# Mutations in a minibinder against an MRH domain-containing protein

Target, an MRH domain-containing protein: MISDADEIRKEFTEINNQISNIDRQIRESEQFMEHDYGEDMAWAALKGQCYELDEMQYTYKICPFDKTVQKEKNGYGETSLGNWKEWSGGSGADKYKKQKYEDGQQCWNGPKRSTEVVIECGEETKLLEATEPAKCEYRFRMQTPAACNDPEKEPAHTEL

Starting binder: SREERKARITKLIEMRSYWYDKLKAKDDNDPAGDSKEQKLMRKAAIEVLAALIALLTKNYNML

This is the structural model for those sequences.
Amino acid sequence: MISDADEIRKEFTEINNQISNIDRQIRESEQFMEHDYGEDMAWAALKGQCYELDEMQYTYKICPFDKTVQKEKNGYGETSLGNWKEWSGGSGADKYKKQKYEDGQQCWNGPKRSTEVVIECGEETKLLEATEPAKCEYRFRMQTPAACNDPEKEPAHTEL
Amino acid sequence: SREERKARITKLIEMRSYWYDKLKAKDDNDPAGDSKEQKLMRKAAIEVLAALIALLTKNYNML
């Protein structure tokens, strides 16, 4: 019967959607484990979150370990300012003081957009500042408890 | 395939459970030298890992 065929097709579509959703969640979970979240997973809580800063013309957004974007207040859509690339602060504990986001949207007559994120210790996670010091090269400043130093690991006492 | 999906989920649950157990033990020991910020982020990481384990377990059972 025609109605029986429609029921089978609907059920097949629902099963495929469930499988696709499970596949997506598996991929996202594997990608979660690929990142360096620092000692004791301190940075893990920021994954999957986004933080915005409202300026006069634009709203800037960072989603740690994912992307940086710029949203025009009087328009639609987002302009990519970069995709997660790496921790760029240097070696050791300084490693986690900067992040690099690269390969953003191609700039008119310029490079693909990129963002350097400078991170400082703070009581809560916030995007504090967004600037464009060079054409289509952005600098974000943010704070987070994840960036606060471990007092037991600071070499304040050279004999220790 | 279903078996591949179950194997991937099992590996993910094992990795997250390892970290969950490690962080939970440290939180229970309450190291005297840890700052308030370190304790805050450790507890947040424990909560994130617990939630992710629960999600993966749900997906495993749906297979």

All structures and outcomes here were predicted by a model rather than measured, and real binding may differ.

## Trial 1: Arg8Asp

Arg8, in the binder's first helix, lay against target Ile26 and formed a salt bridge with Glu30. With aspartate there, the design ranked far lower than the start. The model found no convincing bound arrangement, plausibly because a short acidic side chain would repel Glu30 and cover Ile26 poorly.

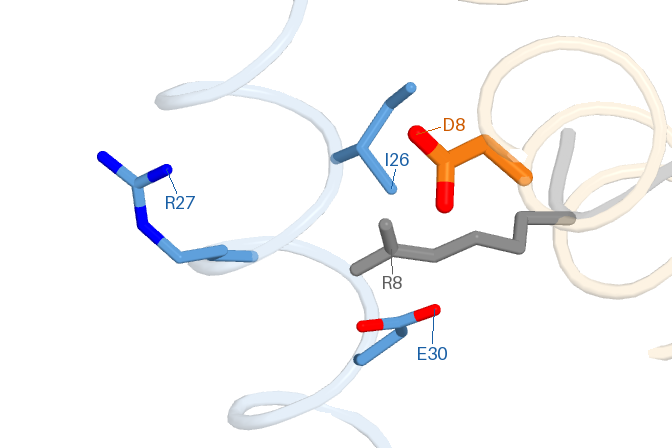
Arg8Asp overlaid on the earlier pose near target Ile26, Arg27 and Glu30, with the old side chain gray, the new one orange and target residues blue. The close-ups each come from a single predicted structure, whose polar contacts are dashed; the text follows the consensus of the predictions, so the two can differ.

## Trial 2: Ile9Val/Gly33Arg/Ala44Leu

Binder Ile9 rested on target Ile26, Gly33 in the loop had no steady partner, and Ala44 in the second helix grazed target Ala45. The modelled interaction became much weaker, with no reliable placement of the binder. Lost packing at position 9 or crowding at 44 could have been responsible.

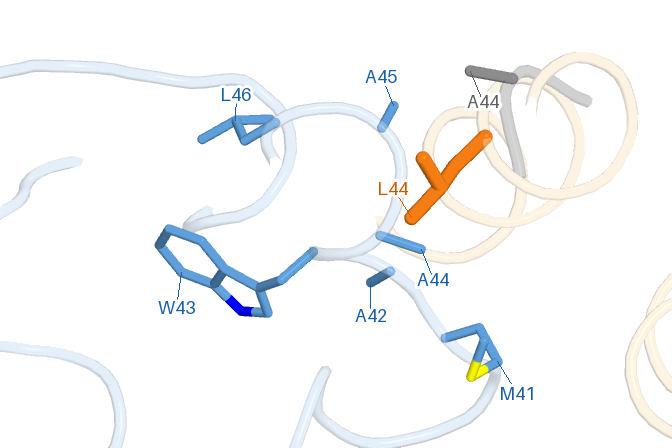
Ala44Leu overlaid on the earlier pose, beside target Met41 through Leu46.

## Trial 3: Leu56Met

Leu56, in the binder's second helix, only brushed target Ser29. Methionine was predicted to diminish binding greatly relative to the start. The complex was too uncertain to interpret, and so light an original contact did not explain the loss.

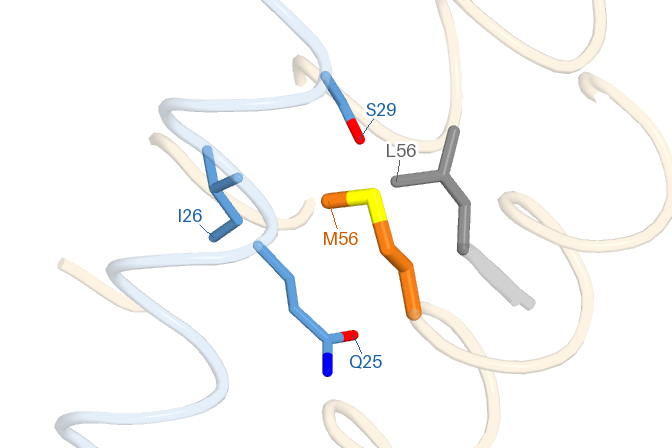
Leu56Met overlaid on the earlier pose, with target Gln25, Ile26 and Ser29.

## Trial 4: Leu12Val/Met15Glu/Leu23Ile

Along the binder's first helix, Leu12 touched target Ser29 and Glu30, Met15 touched target Met33, and Leu23 touched target Asp40 and Met41. This combination ranked higher and became the best design so far.

Val12 and Ile23 kept the same partners, Glu15 only skimmed Met33, and binder Leu56 now settled against target Ser29. The smaller valine may have let the helices seat more closely, although no mutation's contribution was isolated.

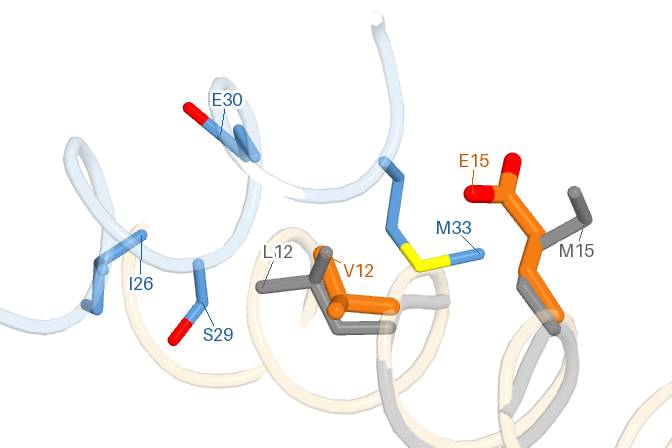
Leu12Val and Met15Glu with target Ile26, Ser29, Glu30 and Met33.

## Trial 5: Glu15His/Arg42Leu/Ala44Gln

Binder Glu15, Arg42 and Ala44 made glancing contact with target Met33, Asp40 and Ala45, respectively. The variant ranked far below the best design so far and could not be placed with confidence. Removing a positive charge near Asp40 or enlarging position 44 may have hurt.

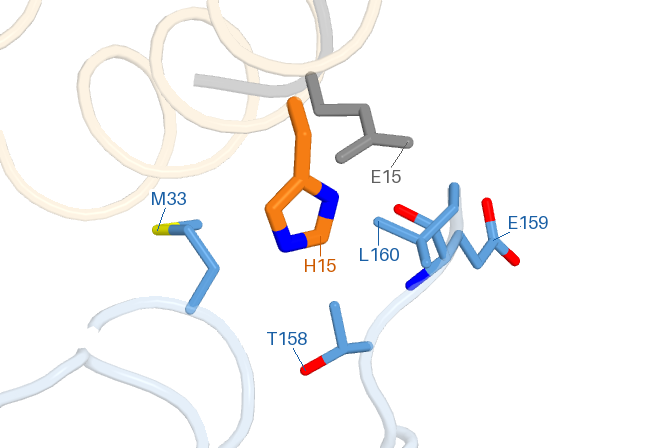
Glu15His with target Met33, Thr158, Glu159 and Leu160.

## Trial 6: Arg5Ala/Asp34Ala/Met41Phe

Binder Arg5 formed a salt bridge with target Asp23 and leaned on Ile26, while binder Asp34 had no steady contact. The binder's Met41 sat among target Ala42, Pro145 and Ala146. Together the mutations greatly weakened the modelled interaction, leaving no trustworthy pose. Alanine could not preserve the salt bridge, and a rigid ring may have fitted poorly where flexible methionine had been.

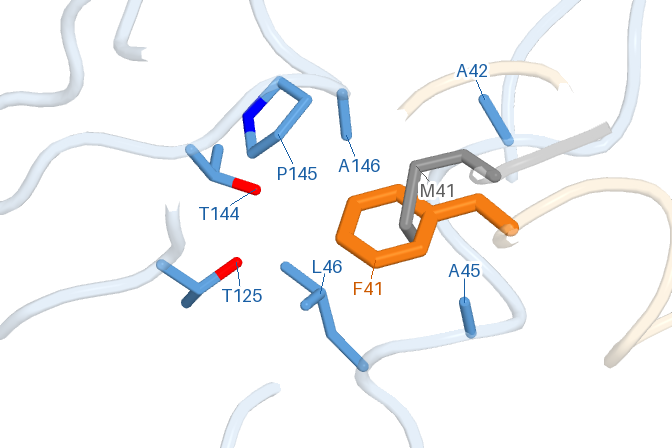
Met41Phe with target Ala42, Ala45, Leu46, Pro145 and Ala146.

## Trial 7: Leu63Ile

The binder's C-terminal Leu63 lightly touched target Ile22. Isoleucine left the ranking essentially unchanged and was not kept. It packed more definitely against Ile22, but a small gain at a potentially mobile chain end probably counted for little.

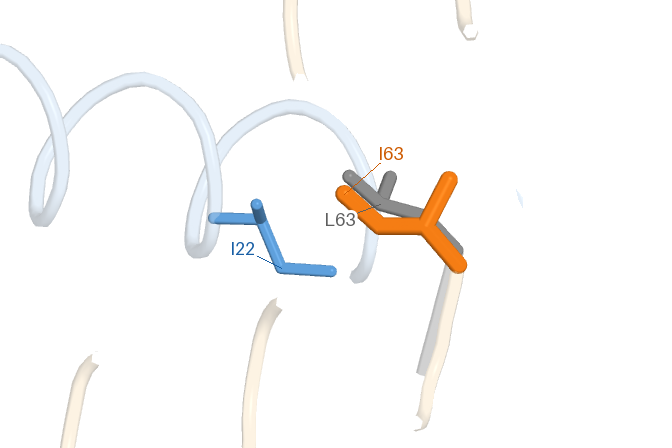
Leu63Ile beside target Ile22.

## Trial 8: Ile23Gln

Binder Ile23 lay against Asp40 and Met41 in a target loop. Predicted binding fell sharply with glutamine, and no dependable complex emerged. Since both leucine and isoleucine had been accommodated, the likely need was for a hydrophobic side chain against target Met41.

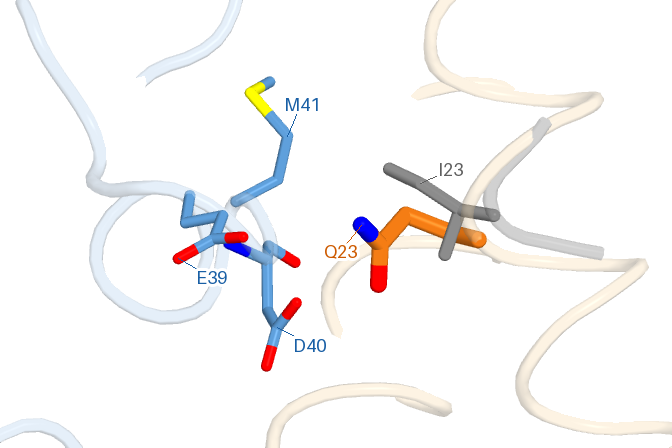
Ile23Gln with target Glu39, Asp40 and Met41.

## Trial 9: Met62Gly

At the end of the binder's second helix, Met62 rested on target Ile22. The glycine variant ranked lower. That contact disappeared, although binder Trp19 gained one with target Met33. Losing the side chain, and perhaps fraying the helix end, seemed to outweigh the gain.

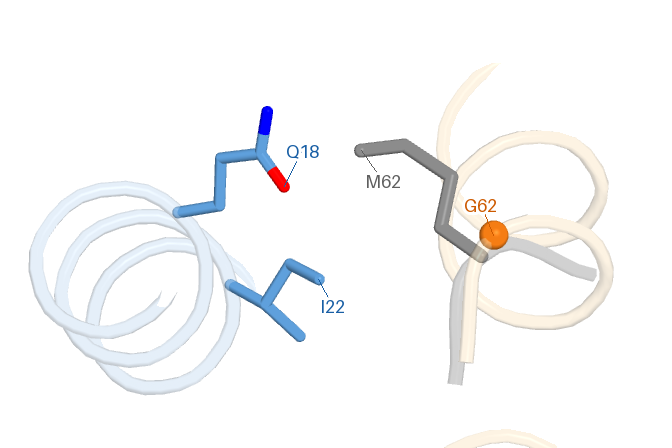
Met62Gly with target Gln18 and Ile22.

## Trial 10: Ser35Val

Ser35, in the binder's loop, just reached target Pro151. Valine made the modelled interaction far weaker and the binder's position uncertain. The contacts offered little explanation, though a branched, nonpolar residue might have disturbed the turn into the second helix.

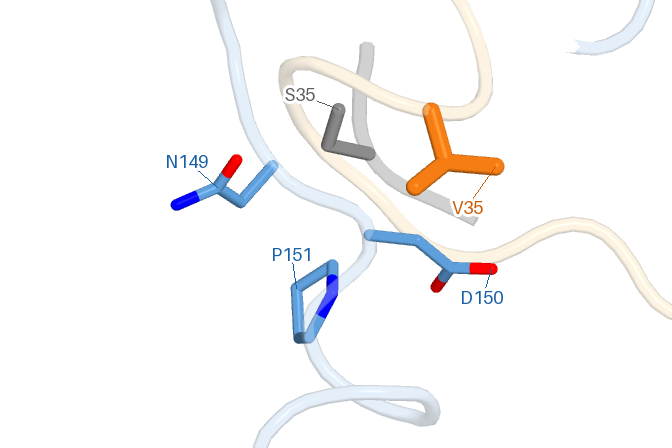
Ser35Val overlaid on the earlier pose, near target Asn149, Asp150 and Pro151.

## Trial 11: Arg8Pro/Asp34Glu/Ala45Ile

Binder Arg8 engaged target Ile26 and Glu30, binder Asp34 lacked a steady partner, and binder Ala45 sat against target Met41. The design ranked far lower, with no credible docking. Proline would remove the salt bridge and probably distort the helix, while isoleucine may have been too bulky against Met41.

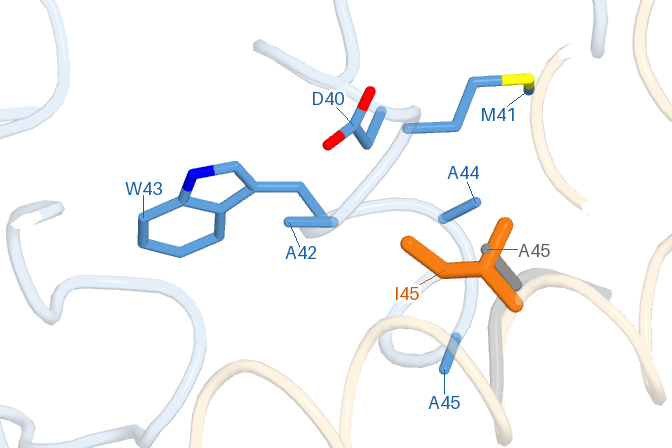
Ala45Ile overlaid on the earlier pose, beside target Asp40 through Ala45.

## Trial 12: Leu56Met

In the best design so far, binder Leu56 lay against target Ser29. Here methionine was predicted to boost binding, and it was carried forward. Met56 retained Ser29 and also reached target Gln25 and Ile26, presumably because its flexible, unbranched chain could extend along the target helix.

The same mutation had ranked far lower in trial 3. The backgrounds differed only by Leu12Val/Met15Glu/Leu23Ile, so its effect depended on that set. Perhaps Val12, which also touched Ser29, had left room for it.

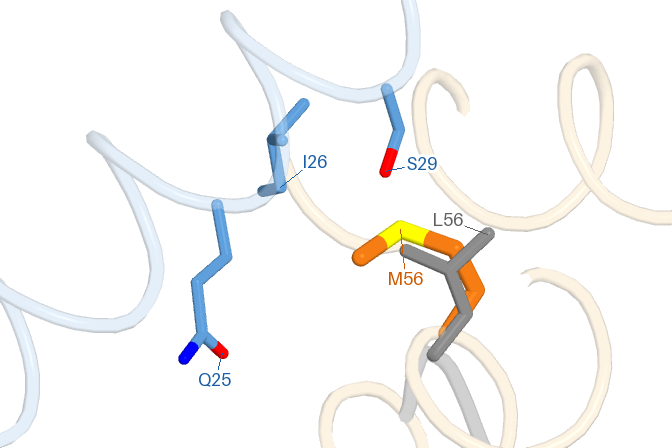
Leu56Met with target Gln25, Ile26 and Ser29.

## Trial 13: Ile9Phe/Ala44Gly/Leu52Thr

Binder Ile9 and Leu52 covered target Ile26 and Phe32, respectively, and binder Ala44 brushed target Ala45. A much weaker modelled interaction followed, without a well-defined pose. Phenylalanine could have crowded Ile26, glycine loosened the helix, or threonine left Phe32 poorly covered.

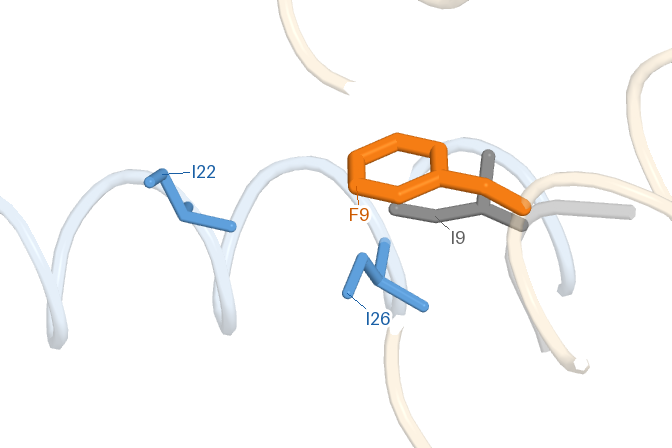
Ile9Phe with target Ile22 and Ile26.

## Trial 14: Arg8Lys/Ser35Asn/Leu55Tyr

Binder Arg8 paired with target Glu30 and touched Ile26, binder Ser35 now grazed target Cys148, and binder Leu55 met target Gln25. This set was predicted to diminish binding severely, and the geometry became unreliable. Lysine kept the positive charge, but with two accompanying mutations its adequacy as a substitute remained unknown.

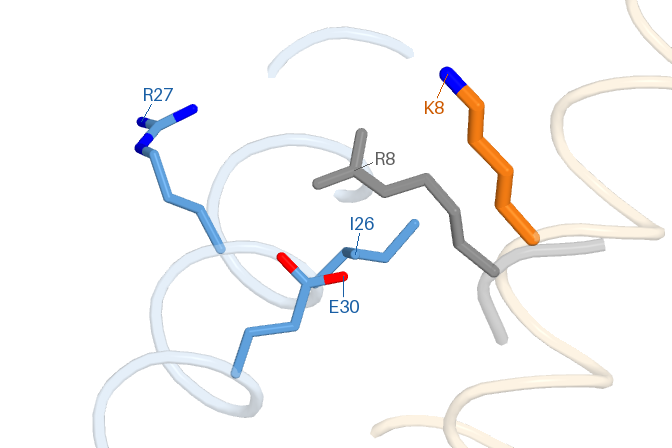
Arg8Lys with target Ile26, Arg27 and Glu30.

## Trial 15: Arg8Met

Binder Arg8, still spanning target Ile26 and Glu30, was changed alone. Methionine ranked far lower and gave no convincing complex. It offered a long nonpolar chain without the charge, so this result, alongside Arg8Asp, suggested that the salt bridge to Glu30 mattered.

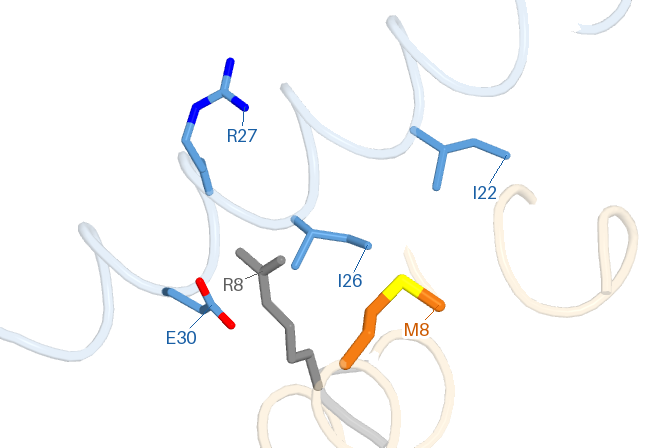
Arg8Met overlaid on the earlier pose, with target Ile22, Ile26, Arg27 and Glu30.

## Trial 16: Glu15Asp/Arg16Asp/Leu63Arg

Binder Arg16 hydrogen-bonded to the backbone of target Ser29 and lay against Met33. Binder Glu15 and Leu63 skimmed target Met33 and Ile22, respectively. The modelled interaction weakened greatly, and new contacts could not be assigned. Adjacent aspartates may have destabilized the helix while adding negative charge opposite an already acidic surface.

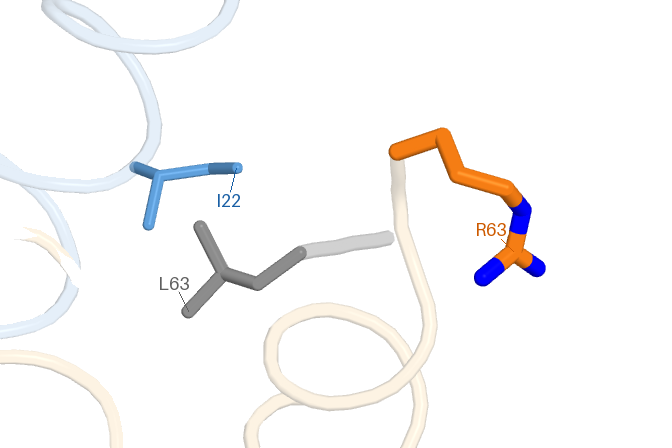
Leu63Arg overlaid on the earlier pose, beside target Ile22.

## Trial 17: Val48Ile/Asn59Glu/Leu63Ile

Binder Val48 contacted target Phe32 and Ala45. Binder Asn59 hydrogen-bonded to target Gln25 and rested on Ile22, which binder Leu63 also brushed. The variant ranked lower.

Ile48 additionally reached target Ala44, and Ile63 stayed peripheral. Glu59 touched Gln25 but lost both the hydrogen bond and Ile22. Binder Arg5, Met56 and Met62 also lost packing against target Asp23, Ile26 and Ile22, respectively, suggesting that this end of the interface had loosened.

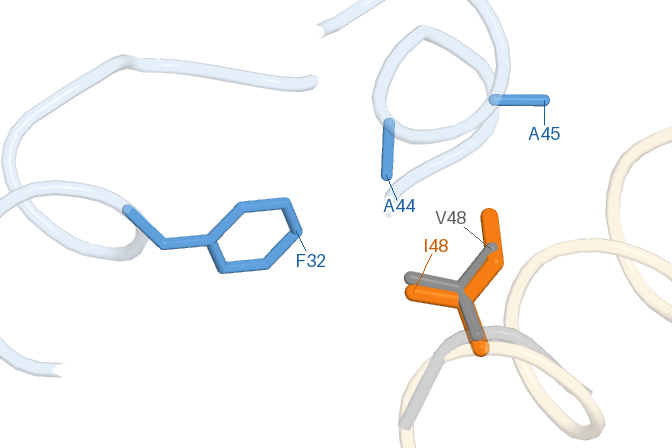
Val48Ile with target Phe32, Ala44 and Ala45.

## Trial 18: Arg16Phe

Binder Arg16 donated a hydrogen bond to the backbone of target Ser29 and touched Met33. With phenylalanine the modelled interaction got stronger, and the mutation was kept. The ring packed against target Ser29, Phe32 and Met33. Covering this largely hydrophobic patch apparently more than repaid the lost hydrogen bond and the loss of binder Met62's contact with target Ile22.

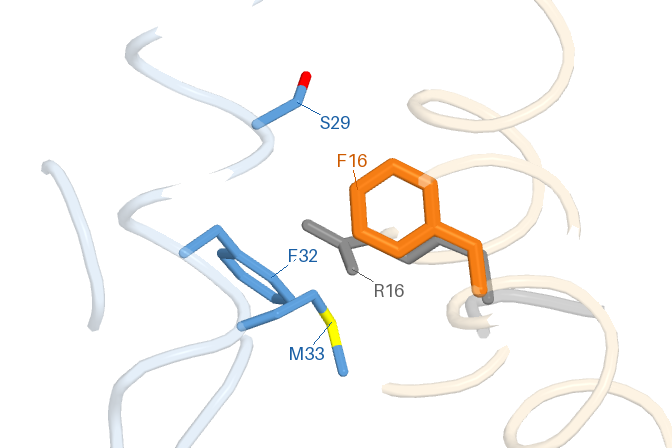
Arg16Phe with target Ser29, Phe32 and Met33.

## Trial 19: Val48Phe

Binder Val48 sat against target Phe32 and Ala45. Phenylalanine at this position ranked far lower than the best design so far. It kept Phe32 but lost target Ala45. Binder Lys26 also lost its salt bridge to target Glu39, and binder Leu40 and Ala45 came away from target Pro145 and Met41. The ring was probably too large and wedged the surfaces apart.

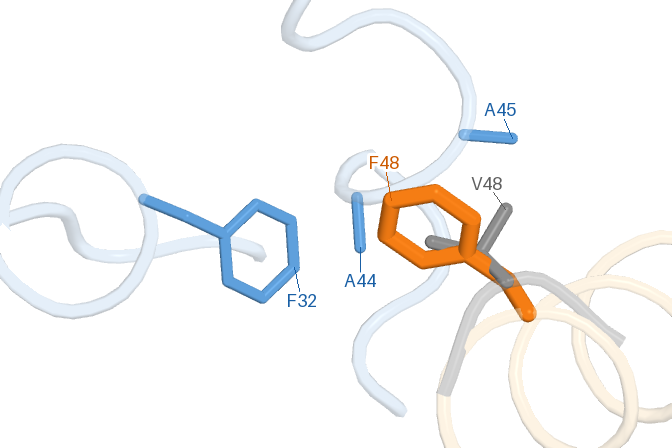
Val48Phe with target Phe32, Ala44 and Ala45.

## The best design: Leu12Val/Met15Glu/Arg16Phe/Leu23Ile/Leu56Met

The overall best combined the mutations from trials 4, 12 and 18 and ranked far higher than the start, with a confidently predicted interface.

Its sequence: SREERKARITKVIEEFSYWYDKIKAKDDNDPAGDSKEQKLMRKAAIEVLAALIALMTKNYNML

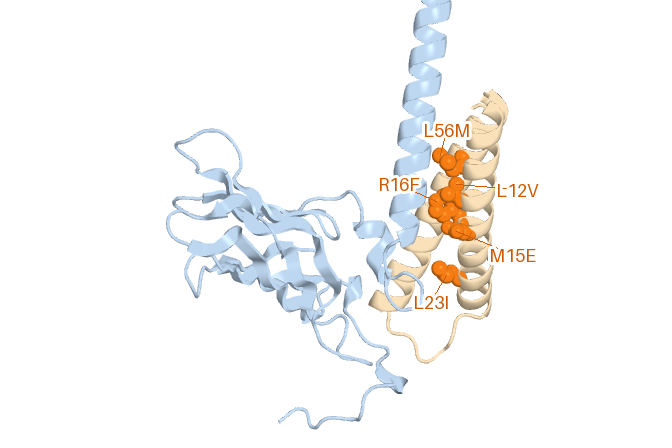
The whole final complex, with the target pale blue, the binder pale orange and side chains that differ from the start as orange spheres.

## What the predictions favored

Against the target helix spanning Ile22 to Met33, the predictions favored hydrophobic packing from binder Ile9, Val12, Phe16, Leu52, Leu55 and Met56, with Asn59 hydrogen-bonding to target Gln25. Single mutations supported an aromatic ring at 16 and methionine at 56, the latter only with Leu12Val/Met15Glu/Leu23Ile present. Further along, binder Trp19, Ile23, Ala45 and Leu49 surrounded target Met41, while binder Glu37, Leu40 and Met41 covered target Pro145.

The target's acidic residues were met by positive side chains: binder Arg5 paired with target Asp23, Arg8 with Glu30, Lys26 with Glu39 and Asp40, and Arg42 with Asp40. Of these, only Arg8 was tested alone.

The predictions argued against removing the charge at binder position 8, making 23 polar, placing a large ring at 48, or introducing valine at 35 or glycine at 62. They favored a binder with hydrophobic side chains sized to each patch and basic residues facing the surrounding carboxylates.